# Reading a nanobody interface on adenosylcobinamide kinase

An aspartate sits between a proline and a leucine in a loop of our target, adenosylcobinamide kinase from an Oscillospiraceae bacterium. What should a nanobody offer to a surface that carries this negative charge?

Target sequence: MIMVTGGAYEGKTDFVKSHFCCDIIDGRNCDFESVFTVECISNYHLLVKRLIENKQNVIEFTESLFRKNPDLIVIINEIGCGIVPLEKSDRIWREQVGKAGCMIAEKSDTVVRLICGIPTVIKGEL

Starting nanobody: EVQLVESGGGLVQAGGSLRLSCAASGSIADARFAGWYRQAPGKQRVVVASINSYGVISYSNSVKGRFTISRDNAKNTVYLQMNSLKPEDTAVYYCWLVDRNYRKYWGQGTQVTVSS

Predicted starting complex, target first:
Amino acid sequence: MIMVTGGAYEGKTDFVKSHFCCDIIDGRNCDFESVFTVECISNYHLLVKRLIENKQNVIEFTESLFRKNPDLIVIINEIGCGIVPLEKSDRIWREQVGKAGCMIAEKSDTVVRLICGIPTVIKGEL
Amino acid sequence: EVQLVESGGGLVQAGGSLRLSCAASGSIADARFAGWYRQAPGKQRVVVASINSYGVISYSNSVKGRFTISRDNAKNTVYLQMNSLKPEDTAVYYCWLVDRNYRKYWGQGTQVTVSS
Repeated sequence: MIMVTGGAYEGKTDFVKSHFCCDIIDGRNCDFESVFTVECISNYHLLVKRLIENKQNVIEFTESLFRKNPDLIVIINEIGCGIVPLEKSDRIWREQVGKAGCMIAEKSDTVVRLICGIPTVIKGEL
Repeated sequence: EVQLVESGGGLVQAGGSLRLSCAASGSIADARFAGWYRQAPGKQRVVVASINSYGVISYSNSVKGRFTISRDNAKNTVYLQMNSLKPEDTAVYYCWLVDRNYRKYWGQGTQVTVSS
């Protein structure tokens, strides 16, 4: 498993496309089951939001990735910098994204962080 | 470098069956993904079926229940059994594979034509 992380609009999807030449599904609108058979998912943090809205267990779903699709490339935004959101649902979402991101990073052989389009390998190698 | 060679395409009447084979020049046992795409005339290449490294299978909705993907690691071959064929299944069928290094490979394609 590979994790690609960074802030919004930091060039994560373009990096993955250029480096791996893979097809990418969008966590914003994909079927939940499609993540188990695809090469790459973008916007995993928005998939987490949709899992919460559909009363699915985010931690259990994320654990199933390690069993069912250990080769997945996960693109996920870094969320939770700055002021704590006023909405309880946004706080829950930020916490769940943080937990899922830590789990994915731990199970990934390689973790890449993008800052202003510049990739930094923070775990493993490319 | 892995080379992929498709075979088993051809002309078939609607309701008929075909079996596609994809022979790989090297071991497929460690492949991260293997499967089939198709490209209908004037359309983009789309996924038909795939198998991941854990043997989890996915089908597009248009082929579920009619097509069966399998692989034989001893023969380094991926199969697509196509049953109950429809004219809309007419396309060039491409084998594809992703190796351990996340390198993607394509076959040359095999034409499948389904007549009404």

Every structure here is predicted, and every verdict on binding is computed from its interface rather than measured. Residues are numbered sequentially along each chain, without an antibody numbering scheme.

Each trial makes one or two substitutions in the parent, meaning the best binder so far. The starting nanobody has no reliably modelled position on the target, so we cannot say what its residues touch.

## Across the binder's three CDRs

Q: Trial 1 makes W96V at the base of CDR3. What happens when a broad aromatic ring gives way to a small branched side chain?

A: Predicted binding is weaker. The variant cannot be placed reliably either, so no contact explains the loss.

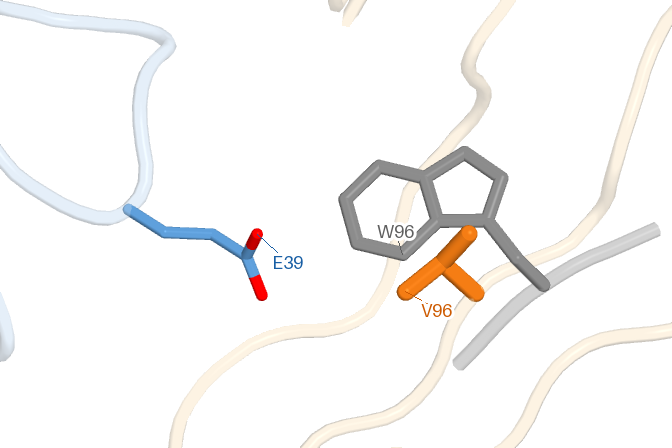
W96V near target E39, with the old side chain in gray, the new one in orange and target residues in blue. In every panel, a dashed line is a polar contact in that particular model; the text goes by what most predictions agree on, which may be fewer bonds.

Q: Trial 2 makes S50D in CDR2. How does a negative charge fare in place of a small hydroxyl?

A: Computed binding goes down, and the pose remains uncertain. Burying a carboxylate is costly, but we cannot tell whether that happens here.

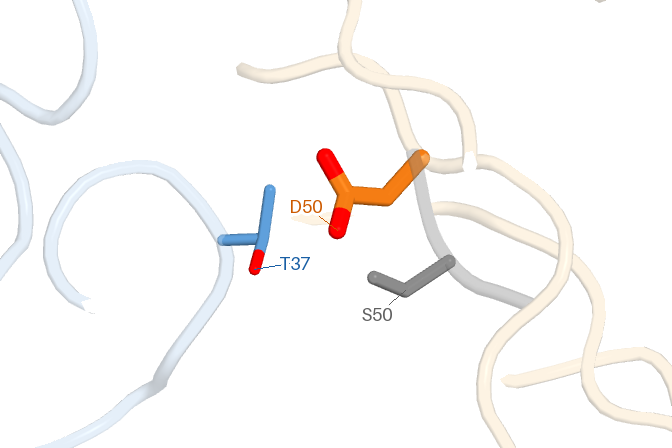
S50D beside target T37.

Q: Trial 3 makes S50A, which simply removes that hydroxyl. What would you expect?

A: Predicted affinity is about the same, and the parent keeps its serine. With neither design convincingly docked, this says little about the hydroxyl's value in a formed interface.

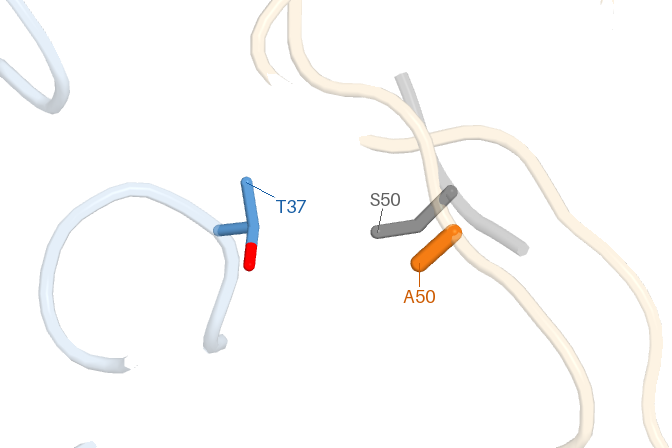
S50A beside target T37.

Q: Trial 4 makes R32Y in CDR1. What comes of trading a flexible, positive side chain for a neutral ring?

A: Predicted affinity falls. The lost charge may matter, though there is no dependable pose to check this against.

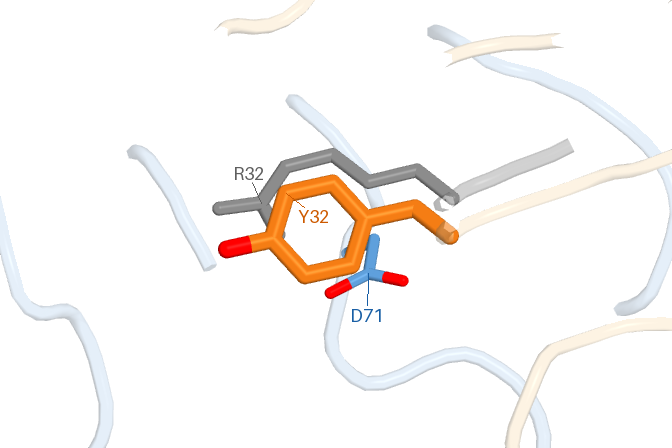
R32Y near target D71.

Q: Trial 5 pairs F33T in CDR1 with W96L in CDR3. How does the binder respond to two smaller, nonaromatic side chains?

A: It is expected to be a weaker binder. Its placement is unresolved, and we cannot divide the loss between the substitutions.

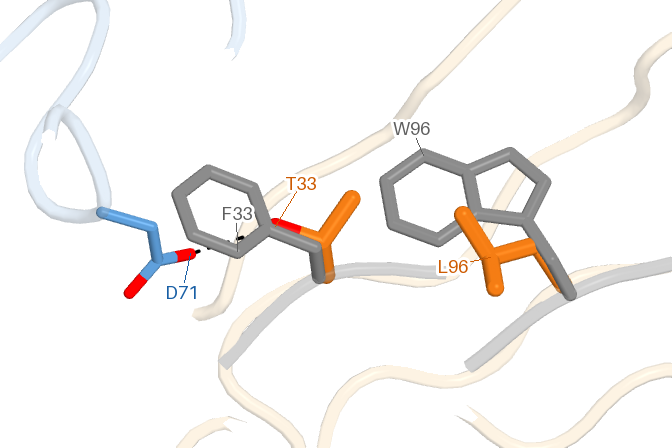
F33T and W96L with target D71, the old binder laid onto the new pose.

Q: Trial 6 enlarges two CDR2 serines through S50F and S53N. What do an added ring and an added amide do?

A: Predicted affinity decreases. Crowding is conceivable, but no trustworthy structure points to either position.

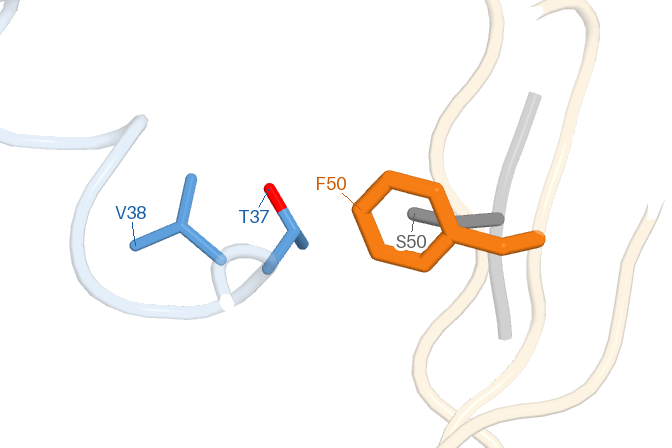
S50F with target T37 and V38.

Q: Trial 7 combines S58R in CDR2 with W96I in CDR3, adding a charge and removing a ring. Which way does it go?

A: Computed binding goes down, again without a settled pose. Three variants lacking binder W96 have now lost ground, suggesting that its ring is useful, though only W96V tests that alone.

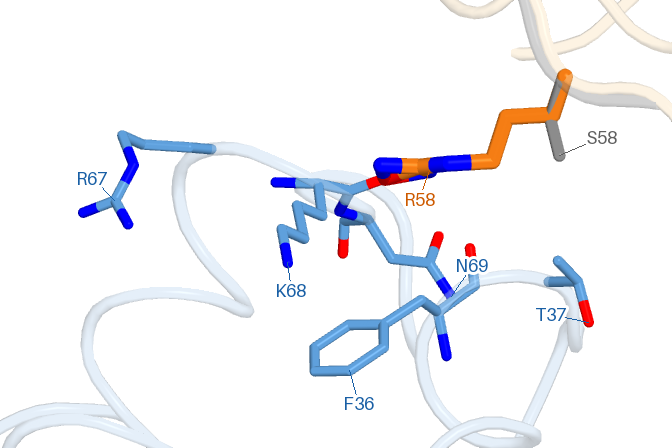
S58R with target F36, T37, R67, K68 and N69, the old binder laid onto the new pose.

Q: Trial 8 makes Y102I in CDR3. What follows when the side chain stays hydrophobic but has neither ring nor hydroxyl?

A: Predicted binding is weaker, and the model is too uncertain to show why. The starting design is still the parent.

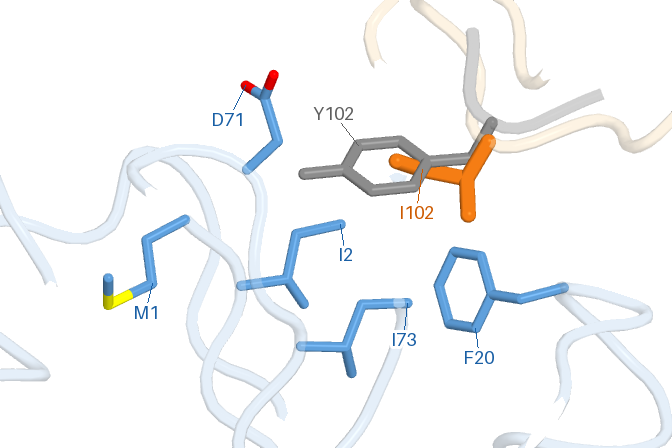
Y102I among target M1, I2, F20, D71 and I73.

## Position 33 in CDR1

Q: Trial 9 makes F33Y, at a phenylalanine with no assignable contacts. What does adding a hydroxyl to its ring do?

A: Predicted affinity rises, and F33Y is carried forward. The nanobody now has a well-defined pose, in which Y33 lies against target N69 and D71 and hydrogen-bonds to target N69 and the backbone of L72. Both residues have the ring, so the likely gain is a hydroxyl that can donate and accept hydrogen bonds, fixing the ring against this loop.

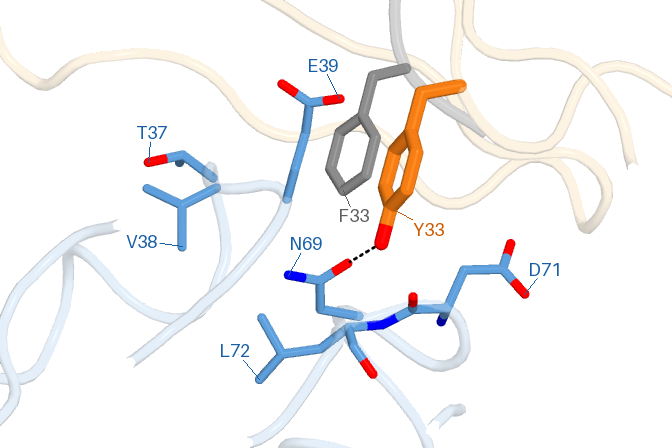
F33Y with target T37, V38, E39, N69, D71 and L72.

Q: Trial 10 makes Y33T, replacing the tyrosine that contacts target N69, D71 and L72. How does a hydroxyl on a short side chain compare?

A: Predicted affinity falls sharply, and the defined pose is lost. Threonine presumably cannot reach the same partners or fill the ring's space. Together with the phenylalanine result, this suggests that the position needs both ring and hydroxyl.

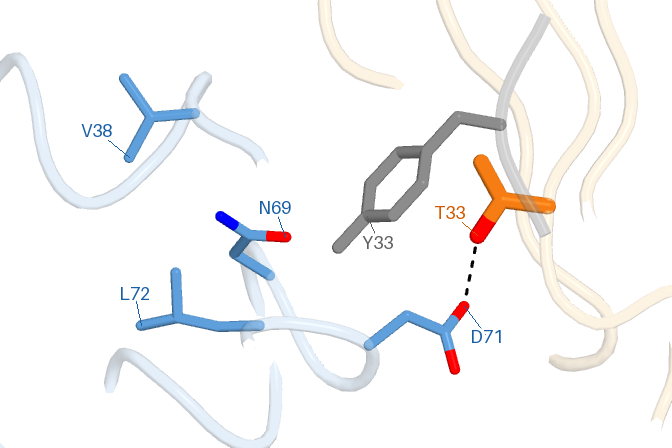
Y33T with target V38, N69, D71 and L72.

## The CDR2 and CDR3 surfaces

Q: Trial 11 combines S58G and V98T. In the parent, CDR2's S58 rests against target T37, while CDR3's V98 only grazes target E39. What does the pair do?

A: Predicted binding is much stronger, and both substitutions enter the parent. Binder G58 makes little contact with target T37, while binder T98 hydrogen-bonds to target E39. Threonine has nearly valine's shape but gives the carboxylate a donor, a plausible source of the gain. Glycine might also let CDR2 settle differently, and neither substitution is tested alone.

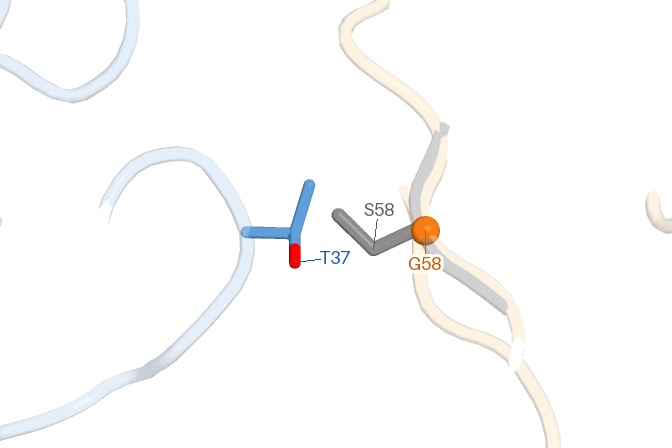
S58G beside target T37, the old binder laid onto the new pose.

Q: Trial 12 makes K104R in CDR3. The lysine forms salt bridges with target D23 and E39 and also lies against E39. Does the shape of the positive group matter?

A: Computed binding is essentially unchanged, so lysine stays. Arginine keeps the salt bridge to target E39, touches target C22 and hydrogen-bonds to the backbone of target C21. However, the bridge to target D23 disappears, as does binder S53's hydrogen bond to target D71. The gains and losses may simply cancel.

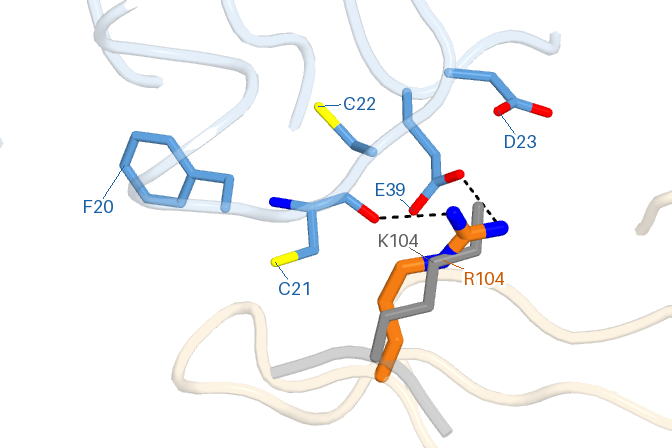
K104R with target F20, C21, C22, D23 and E39.

Q: Trial 13 makes Y102S. This CDR3 tyrosine nestles against target I2, F20, D71 and I73 and hydrogen-bonds to the D71 backbone. What happens with a small polar residue there?

A: The variant is expected to be a far weaker binder, and it can no longer be placed with confidence. The ring probably covers a largely hydrophobic patch that serine cannot span. The earlier loss with isoleucine, although in an undocked parent, hints that hydrophobicity alone is not enough.

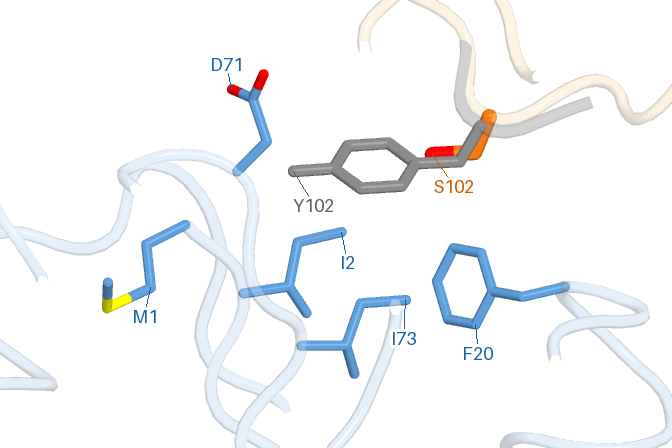
Y102S with target M1, I2, F20, D71 and I73, the variant laid onto the earlier design's pose.

Q: Trial 14 makes Y54A in CDR2, where the tyrosine leans on target P70. What comes of cutting it back to a methyl group?

A: Predicted affinity increases greatly, and Y54A joins the parent. Alanine touches both K68 and P70 of the target, so the smaller side chain may let CDR2 fit more closely against that loop. Binder K104 loses its salt bridge to target D23 along the way, which suggests that this bridge is dispensable.

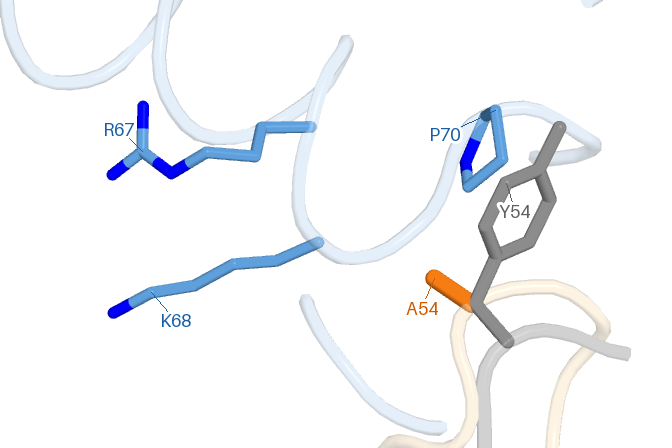
Y54A with target R67, K68 and P70.

## CDR1 and its neighbouring loops

Q: Trial 15 makes A31V in CDR1, where alanine has no consistent contact with the target. What does extra hydrophobic bulk do?

A: Predicted binding stays about level, and alanine is retained. Valine finds no lasting partner either, probably because the position lies outside the contact surface.

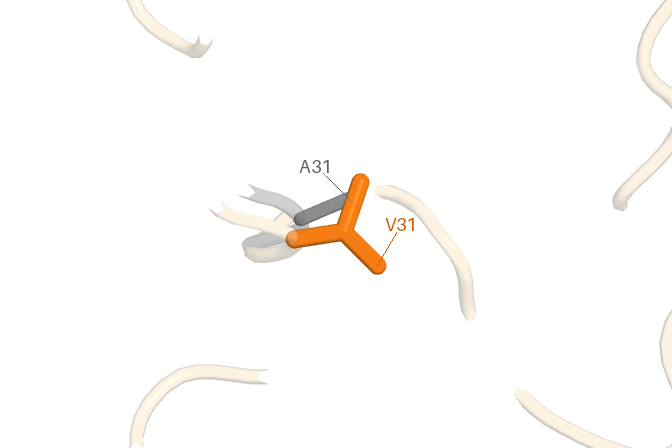
A31V, with no target residue close enough to be drawn.

Q: Trial 16 combines Y33R and Y102P. Binder Y33 now touches target V38, E39, N69 and D71, with hydrogen bonds to N69 and the backbones of V38 and L72. Binder Y102 covers target I2, F20, D71 and I73 and bonds to the D71 backbone. How do arginine and proline fare?

A: Computed binding goes down steeply. Arginine still touches target E39 and D71 and hydrogen-bonds to N69 and the backbones of T37 and V38, while proline reaches only target I2 and F20.

Elsewhere, binder S53 gains a backbone hydrogen bond to target D71. But binder R32 loses its salt bridge to that aspartate, and binder S50 and N52 lose their bonds to the target backbone at T37 and F36, respectively. The pair seems to disturb the wider interface, although we cannot assign the damage to either one.

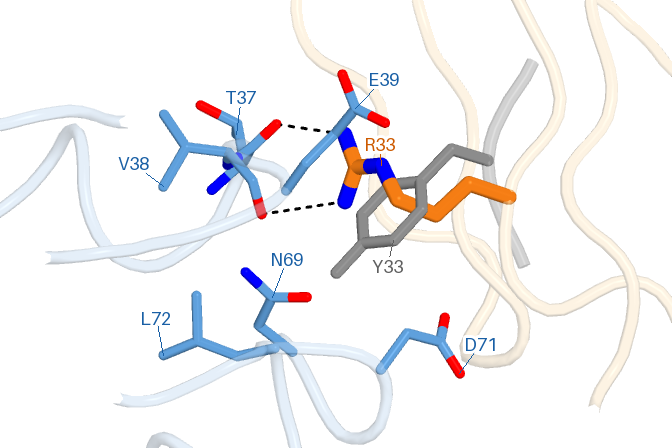
Y33R with target T37, V38, E39, N69, D71 and L72.

Q: Trial 17 makes N101Y in CDR3. The asparagine has no persistent target contact, though it adjoins binder Y102. What does a second ring here bring?

A: Predicted affinity hardly moves, and the parent is unchanged. The new tyrosine also fails to engage the target steadily, so its added surface apparently goes unused.

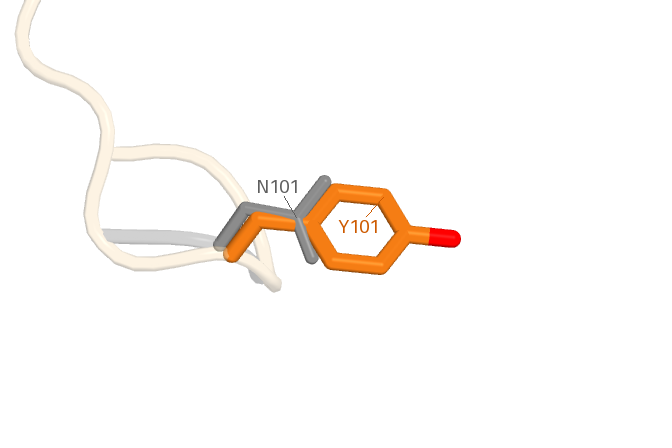
N101Y, with no target residue near enough to appear.

Q: Trial 18 pairs R32Y with N52R. In CDR1, R32 lies against target D71 and forms a salt bridge with it. In CDR2, N52 hydrogen-bonds to the target backbone at F36 and K68. What follows from moving the positive charge from one loop to the other?

A: Predicted binding is far weaker, and no reliable pose remains. Tyrosine cannot supply the salt bridge, and arginine may be too long to link the two backbone sites. R32Y alone also lowers predicted affinity in the starting design, but its share of this loss is unknown.

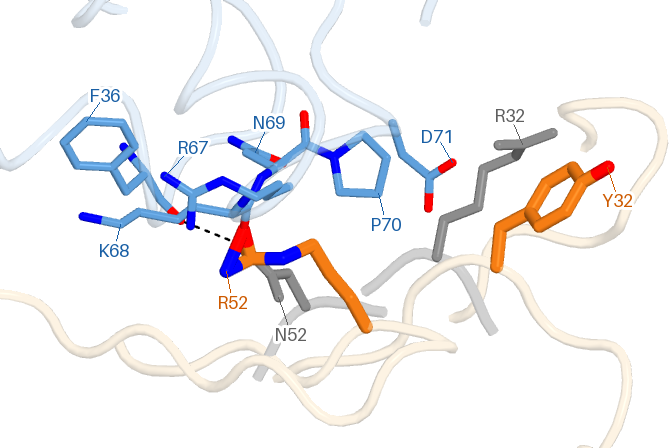
N52R and R32Y with target F36, R67, K68, N69, P70 and D71.

## The whole interface

The best design comes from trial 14 and carries F33Y, Y54A, S58G and V98T. Its interface is confidently modelled, and its predicted binding is far stronger than that of the start.

Final nanobody: EVQLVESGGGLVQAGGSLRLSCAASGSIADARYAGWYRQAPGKQRVVVASINSAGVIGYSNSVKGRFTISRDNAKNTVYLQMNSLKPEDTAVYYCWLTDRNYRKYWGQGTQVTVSS

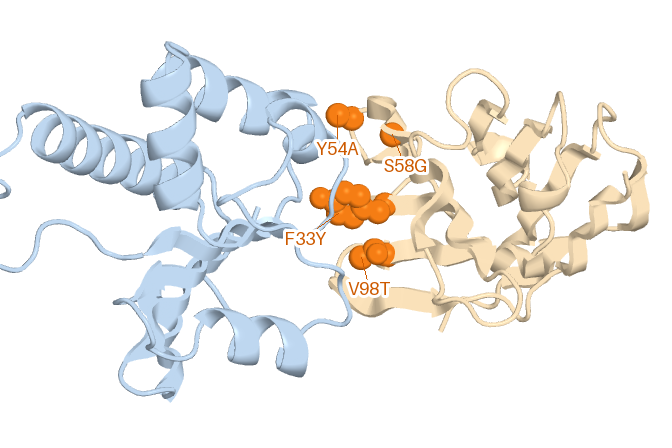
The final complex, with the target in pale blue, the binder in pale orange and side chains that differ from the start as orange spheres.

So what does this target want? The predictions favor a binder that surrounds target D71, our opening aspartate, with a salt bridge from R32, a hydrogen bond from S53 and the rings of two tyrosines. Those tyrosines have the clearest support from single substitutions. Binder Y33 reaches target N69 and the backbones of V38 and L72, while binder Y102 covers the hydrophobic patch of target I2, F20 and I73.

Around target E39, the favored binder offers a broad ring at W96, a hydrogen-bond donor at T98 and a positive charge at 104, where lysine and arginine serve about equally. The support for T98 is shared with its companion substitution, S58G.

In CDR2, the models favor compact side chains. Binder S50 and N52 bond to the target backbone, A54 fits against target K68 and P70, and V56 meets target F36 and K68, though that valine is never varied.

The predictions argue against shortening either key tyrosine, giving up binder W96 or the charge at 32, or placing a bulky ring at 54. Extra bulk at binder positions 31 and 101, which make no steady contact with the target, brings no computed benefit.